The target is a bacterial PemK-like protein.

Target sequence: MSGKITYKQRDIVLTKFPFSNLVDFKVRPVLVLSKNSYNRKYADVIVCAVTSNLEESEYGHTITTASLEEGHLKLTNKIRVDAIANIEQAIIIKKIGCLKSALFNKVLKMIDTLFIDIK

Starting nanobody, numbered sequentially along the chain: QVQLVESGGGSVQAGGSLRLSCAASGSTFIPDIMGWYRQAPGKQRELVAAILKSGYARYADFVKGRFTISRDNAKNTVYLQMNSLKPEDTAVYYCKAEYVGPRDYDNPDIYWGQGTQVTVSS

Co-folded model of the target and the binder:
Amino acid sequence: MSGKITYKQRDIVLTKFPFSNLVDFKVRPVLVLSKNSYNRKYADVIVCAVTSNLEESEYGHTITTASLEEGHLKLTNKIRVDAIANIEQAIIIKKIGCLKSALFNKVLKMIDTLFIDIK
Amino acid sequence: QVQLVESGGGSVQAGGSLRLSCAASGSTFIPDIMGWYRQAPGKQRELVAAILKSGYARYADFVKGRFTISRDNAKNTVYLQMNSLKPEDTAVYYCKAEYVGPRDYDNPDIYWGQGTQVTVSS
Repeated sequence: MSGKITYKQRDIVLTKFPFSNLVDFKVRPVLVLSKNSYNRKYADVIVCAVTSNLEESEYGHTITTASLEEGHLKLTNKIRVDAIANIEQAIIIKKIGCLKSALFNKVLKMIDTLFIDIK
Repeated sequence: QVQLVESGGGSVQAGGSLRLSCAASGSTFIPDIMGWYRQAPGKQRELVAAILKSGYARYADFVKGRFTISRDNAKNTVYLQMNSLKPEDTAVYYCKAEYVGPRDYDNPDIYWGQGTQVTVSS
């Protein structure tokens, strides 16, 4: 109990993805999407990828340190809203920042467009 | 500067057990990742197990449930409980500590211990 950290919606956190070999510890930033009540109740969080690969993407949103309410990004990054995953909070290494609320609302709208099939 | 001190190595008969310890000193920060590696003569150093600050652990396939990694964050110490030891486990076991900075997470600070010999006789 002591020392447990519960991550919050809009947090940008470092995690390692599943791999069979731990020789190369490449960490990846992810954006926490799931709401705080979900995160407090369950061991997992729902996230999407944050990458320094700025290749054009229909479901990508570019961010910099100016996009953060707190924290720092060394490089320009892209939120990939279509790269959604369920991860255990225990595999999160640490929080590195928090996305501004206005930008997070844009991410939520982009996720809606991913799931709503409007013809 | 950060120093890692390993202990608990030695000689044991096949089927026996050993517990390795490694304490990190010289920093007020808790290592983000700690781990155990091993190197047998003429072979490359290989991961045995790694553990995050949260207690989440991963093991090399050859461990097959025989070893358990754990850590005490208050003491900045990592442990490796080795059970059902086999002669092929004979190696120098190295402790690793990794500190991941939030501003430059691609360039972690990595520290290694000097190694402790584990010898398993048939």

All structures and binding effects here are computed, and however plausible, none has been measured.

## Mutant 1: positions 56 and 105

According to the prediction, Y to V at position 56 with Y to G at position 105 makes the binder no better or worse at holding the target. In CDR2, Y56 lies against target A90 and I91, while valine reaches only A90. In CDR3, Y105 covers target L14, V27, P29 and I96, while glycine only grazes target K74 and L75.

The binder shifts, and its S54 and P102 lose their contacts. New ones may compensate, including a salt bridge from binder R58 to target E88 and a hydrogen bond from binder D104 to the backbone of target L75. The starting sequence remains the working design.

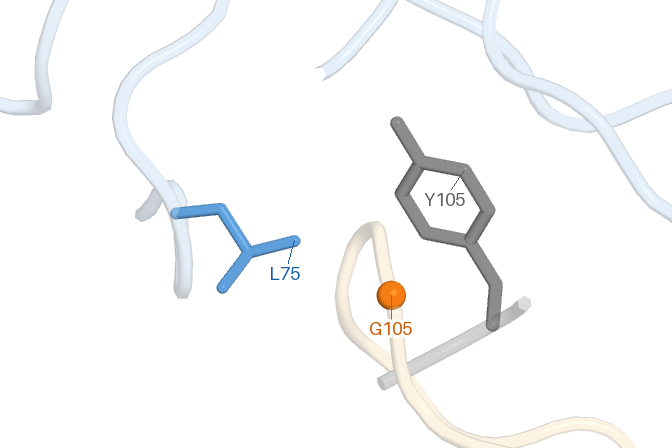
Y to G at position 105 near target L75, with the old binder laid onto the new pose, the old side chain gray, the new one orange and target residues blue. Throughout, dashed lines are the polar contacts of just the one model drawn; some don't hold up in repeat predictions, and the text doesn't count them.

## Mutant 2: position 100

It would seem that V to L at position 100 leaves predicted affinity lower. Binder V100, in CDR3, makes a backbone hydrogen bond to K94 on a target strand. Leucine keeps it and adds contacts with target V27 and I93, so lost contacts do not explain the result. Valine's branching at the beta carbon may better suit an extended backbone here, and V100 stays.

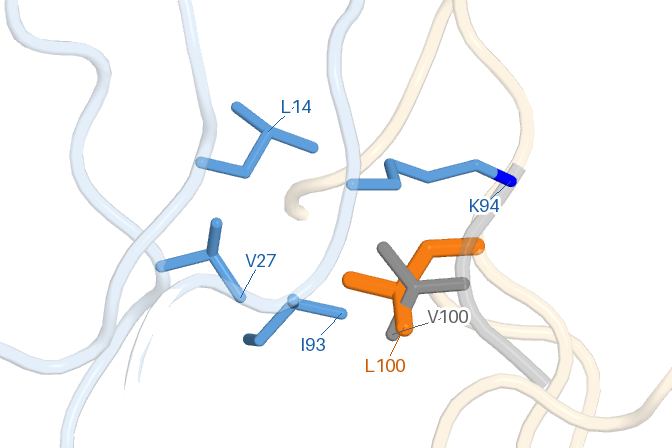
V to L at position 100, with target L14, V27, I93 and K94.

## Mutant 3: position 103

R to K at position 103 is predicted to be neutral for binding. Binder R103, in CDR3, rests against H72 in a target loop and hydrogen-bonds to it. Lysine keeps the packing without the bond, which suggests that the bond adds little. The mutation is not adopted.

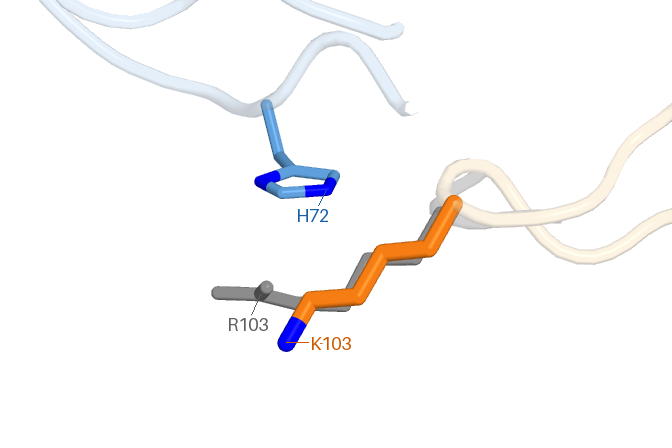
R to K at position 103, beside target H72.

## Mutant 4: positions 100 and 104

The mutant with V to K at position 100 and D to A at position 104, set against the working design, is a far weaker binder in the prediction. It finds no reliable pose, so its contacts are unknown. Lysine could bring positive charge close to target K94, and alanine cannot make the salt bridge that binder D104 forms with target K74. Either could be responsible, and both are dropped.

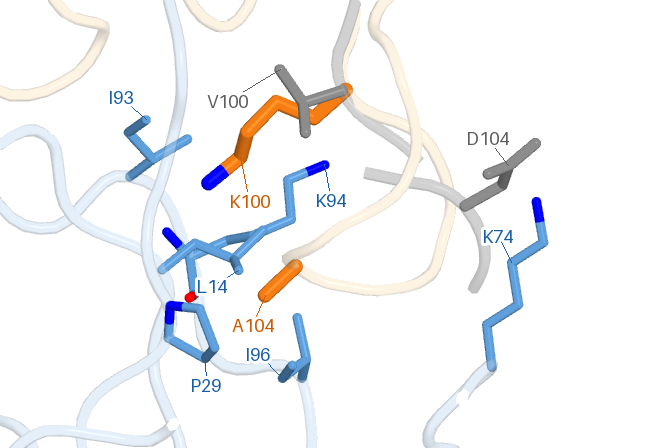
V to K at position 100 and D to A at position 104, laid onto the earlier pose, with target L14, P29, K74, I93, K94 and I96.

## Mutant 5: position 52

According to the prediction, L to N at position 52 makes the binder worse at holding the target. Binder L52, in CDR2, sits against I91 on a target helix. Asparagine instead hydrogen-bonds to the backbone of target Q89 and I92, and the binder moves. Its S54 leaves target A90 for I5, its Y56 loses target I91, and its K53 lies near the like-charged target K94. The new polar bonds apparently do not repay the lost hydrophobic fit, so L52 stays.

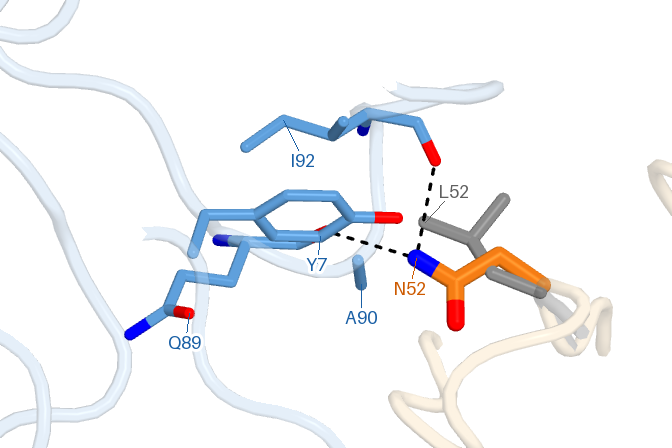
L to N at position 52, with the old binder laid onto the new pose, near target Y7, Q89, A90 and I92.

## Mutant 6: position 100

It would seem that V to I at position 100 leaves predicted affinity higher. Isoleucine keeps the backbone hydrogen bond to target K94 and adds a nonpolar contact with target I93. Leucine also reaches I93 yet fares worse, so shape probably matters: isoleucine gains a carbon while keeping valine's beta branch. This mutant becomes the working design.

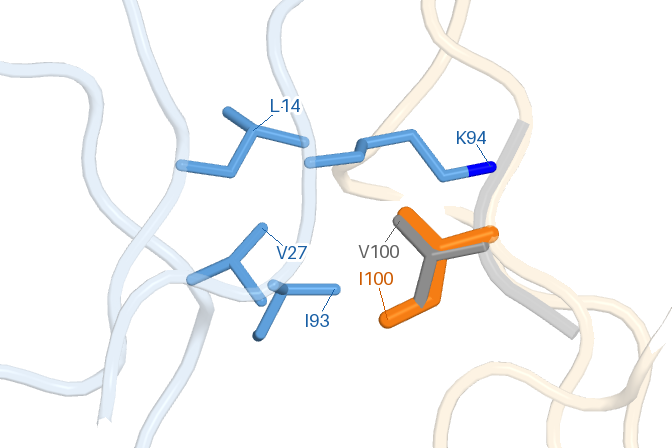
V to I at position 100, with target L14, V27, I93 and K94.

## Mutant 7: positions 32 and 56

D to S at position 32 with Y to R at position 56 is predicted to be strongly unfavorable for binding. In the working design, D32 of CDR1 touches target I93 and forms a salt bridge with target K94, while binder Y56 covers target A90 and I91. The mutant has no dependable pose. Losing the salt bridge and placing a charge by a nonpolar patch are both possible causes, and neither mutation is kept.

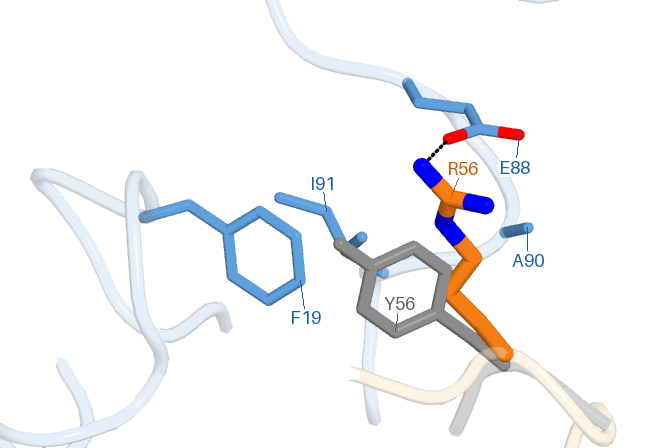
Y to R at position 56, with target F19, E88, A90 and I91.

## Mutant 8: positions 58 and 103

The mutant with R to N at position 58 and R to V at position 103 is predicted to be a stronger binder than the working design. In CDR2, R58 touches target F19 and L22, and asparagine keeps only L22. Valine at 103 gives up the hydrogen bond to target H72 but nestles against both H72 and K74. Removing positive charge near that lysine may help, though this mutant alone cannot divide the credit. Both mutations join the working design.

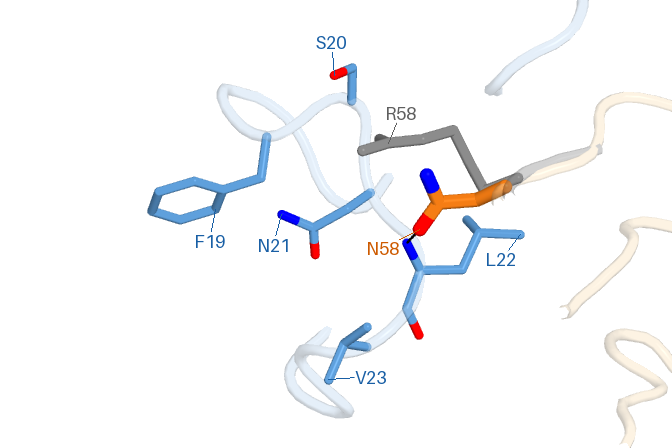
R to N at position 58, beside the target segment from F19 to V23.

## Mutant 9: position 103

According to the prediction, V to R at position 103 makes the binder worse at holding the target. The restored arginine touches target H72 but loses valine's contact with target K74. With binder N58 unchanged, this isolates a benefit from valine, probably because a small uncharged group sits more comfortably beside a lysine. V103 stays.

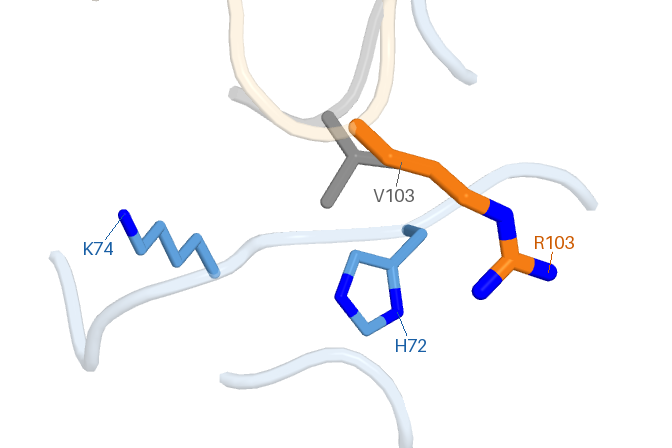
V to R at position 103, with target H72 and K74.

## Mutant 10: positions 58 and 103

It would seem that N to D at position 58 with V to W at position 103 leaves predicted affinity lower. Aspartate keeps the contact with target L22 and adds a hydrogen bond to its backbone, a contact with target N21 and a salt bridge to target K16. Tryptophan holds target H72 but loses K74. The ring may be too bulky, or the aspartate costly to strip of water, but the two effects are not separated. Neither mutation is kept.

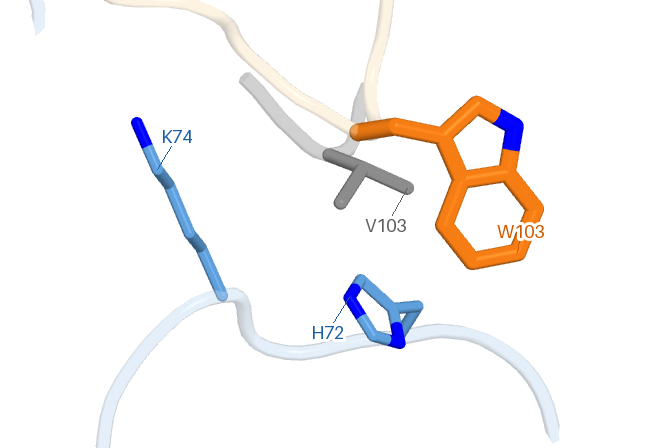
V to W at position 103, with target H72 and K74.

## Mutant 11: position 102

P to A at position 102 is predicted to be neutral for binding. Both residues, in the binder's CDR3, lie against target I96. A small nonpolar group appears sufficient, with no evident need for proline's rigid ring. The working design keeps P102.

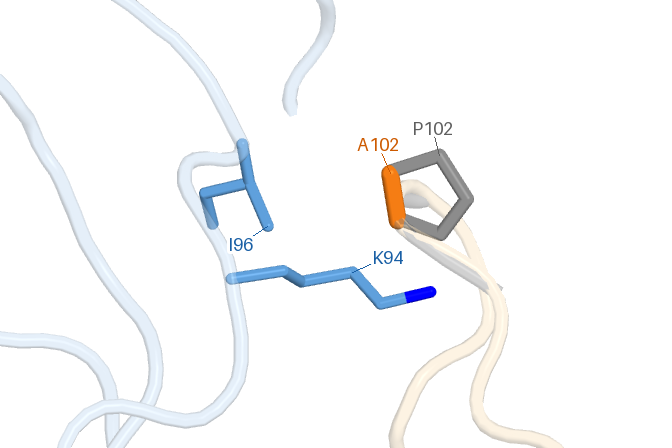
P to A at position 102, with target K94 and I96.

## Mutant 12: positions 58 and 100

The mutant with N to Q at position 58 and I to F at position 100, set against the working design, is expected to be a far weaker binder. Glutamine meets target L22 just as asparagine does. Phenylalanine keeps the contacts with target I93 and K94 and extends to L14 and V27, while binder Y105 loses target V27. The ring may be crowding Y105, although glutamine cannot be cleared of a part in the result. Both mutations are dropped.

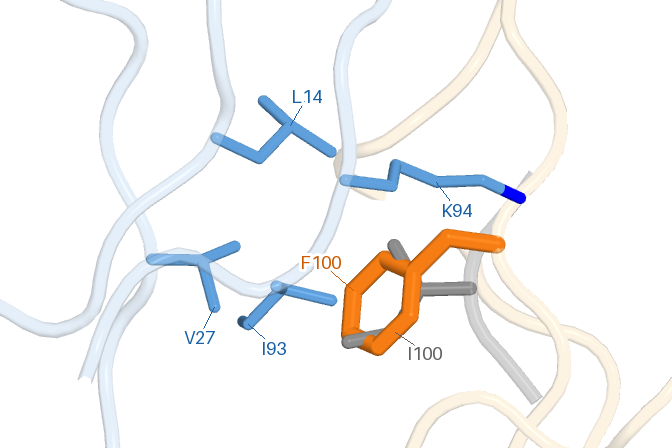
I to F at position 100, with target L14, V27, I93 and K94.

## Mutant 13: positions 50 and 105

According to the prediction, A to V at position 50 with Y to S at position 105 makes the binder much worse at holding the target. A50, in CDR2, has no consistent contact, whereas valine reaches target L22. Serine at 105 retains target L14 but leaves V27, P29 and I96. Uncovering this hydrophobic patch is a plausible cost, though the valine may contribute too. Neither mutation is adopted.

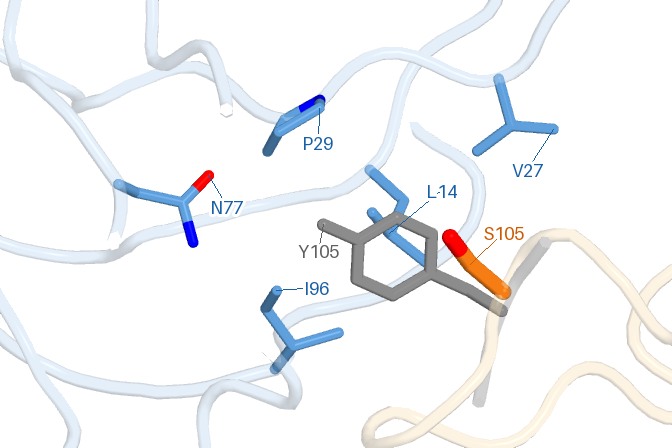
Y to S at position 105, with target L14, V27, P29, N77 and I96.

## Mutant 14: positions 56 and 96

It would seem that Y to F at position 56 with K to R at position 96 leaves predicted affinity about where it was. Phenylalanine still covers target A90 and I91 and also meets L22, suggesting that tyrosine's hydroxyl is dispensable. Binder K96, in CDR3, only brushes target F25, and arginine similarly brushes target V23. The working design is unchanged.

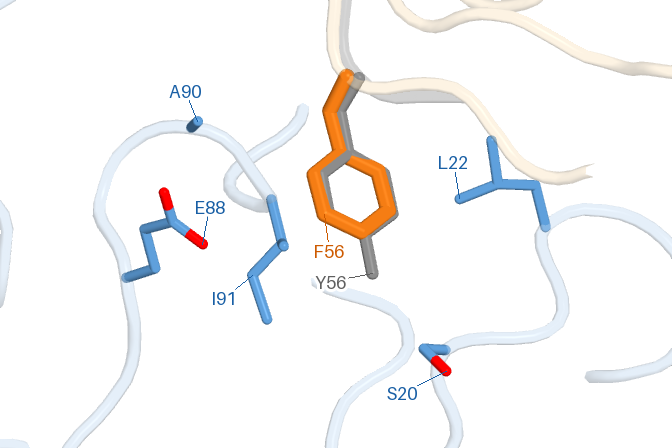
Y to F at position 56, with target S20, L22, E88, A90 and I91.

## Mutant 15: position 96

K to M at position 96 is predicted to be neutral for binding. Methionine loses the lysine's faint contact with target F25 and makes no lasting one of its own. The charge at this peripheral position seems unimportant, and the binder keeps K96.

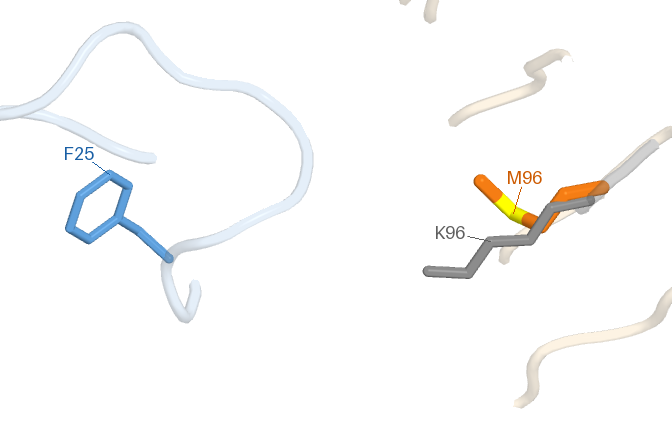
K to M at position 96, near target F25.

## Mutant 16: position 106

The mutant with D to E at position 106 is predicted to bind about as well as the working design. D106, in CDR3, skims target V27, while glutamate has no regular partner. Binder Y105 loses target V27 and binder Y56 gains target L22, with no apparent net effect. D106 stays.

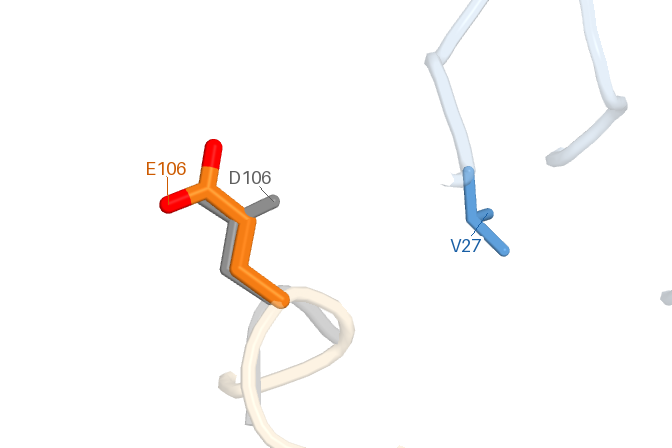
D to E at position 106, near target V27.

## Mutant 17: position 105

According to the prediction, Y to H at position 105 makes the binder worse at holding the target. Histidine keeps target L14 and V27 but loses P29 and I96. In this pose, the smaller, more polar ring probably covers the hydrophobic patch less well. Glycine's neutral result in mutant 1 comes with a second mutation and a different pose, which may explain the contrast. Y105 stays.

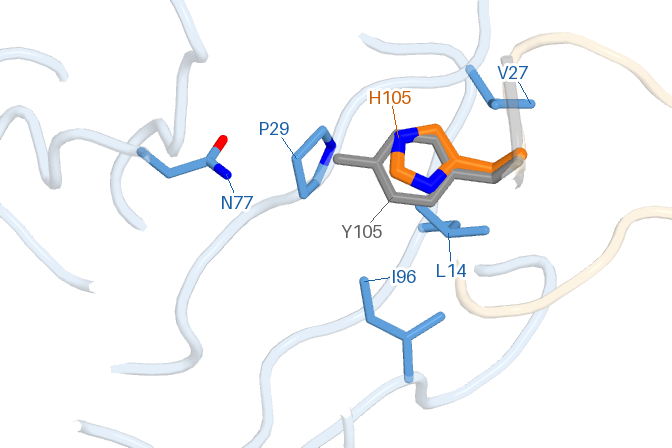
Y to H at position 105, with target L14, V27, P29, N77 and I96.

## The resulting design

The best design overall is mutant 8, carrying R to N at position 58, V to I at position 100 and R to V at position 103. It is predicted to bind far better than the starting nanobody, with a confidently modelled interface.

Final sequence: QVQLVESGGGSVQAGGSLRLSCAASGSTFIPDIMGWYRQAPGKQRELVAAILKSGYANYADFVKGRFTISRDNAKNTVYLQMNSLKPEDTAVYYCKAEYIGPVDYDNPDIYWGQGTQVTVSS

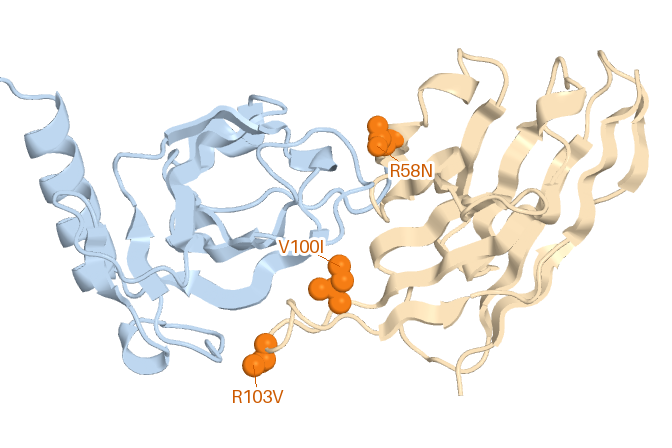
The whole final complex, with the target pale blue, the binder pale orange and the side chains that differ from the start as orange spheres.

## What the target wants

The predictions favor a CDR3 that fits the target's nonpolar surface closely. Binder position 100 does best with beta-branched isoleucine, which meets target I93 while its backbone bonds to K94. In the retained pose, position 105 favors a large aromatic ring across target L14, V27, P29 and I96. Position 103 favors compact, uncharged valine beside target H72 and K74, and position 102 accepts proline or alanine against target I96.

In CDR2, the predictions favor leucine at 52 and accept tyrosine or phenylalanine at 56, over the target's A90 and I91 patch, where binder S54 adds a hydrogen bond to the A90 backbone. Binder N58 sits against target L22, though its own benefit is not established. Binder D32 and D104 pair with target K94 and K74 and seem worth keeping, but each is removed only alongside another mutation. Binder positions 96 and 106 tolerate the changes tried.

The predictions argue against asparagine at 52, leucine at 100, arginine at 103 and histidine at 105. With less certainty, since they come from double mutants, they also disfavor lysine or phenylalanine at 100, tryptophan at 103, serine at 105 and arginine at 56. Extra contacts alone are a poor guide on this target, as several mutants gain them and still lose predicted affinity.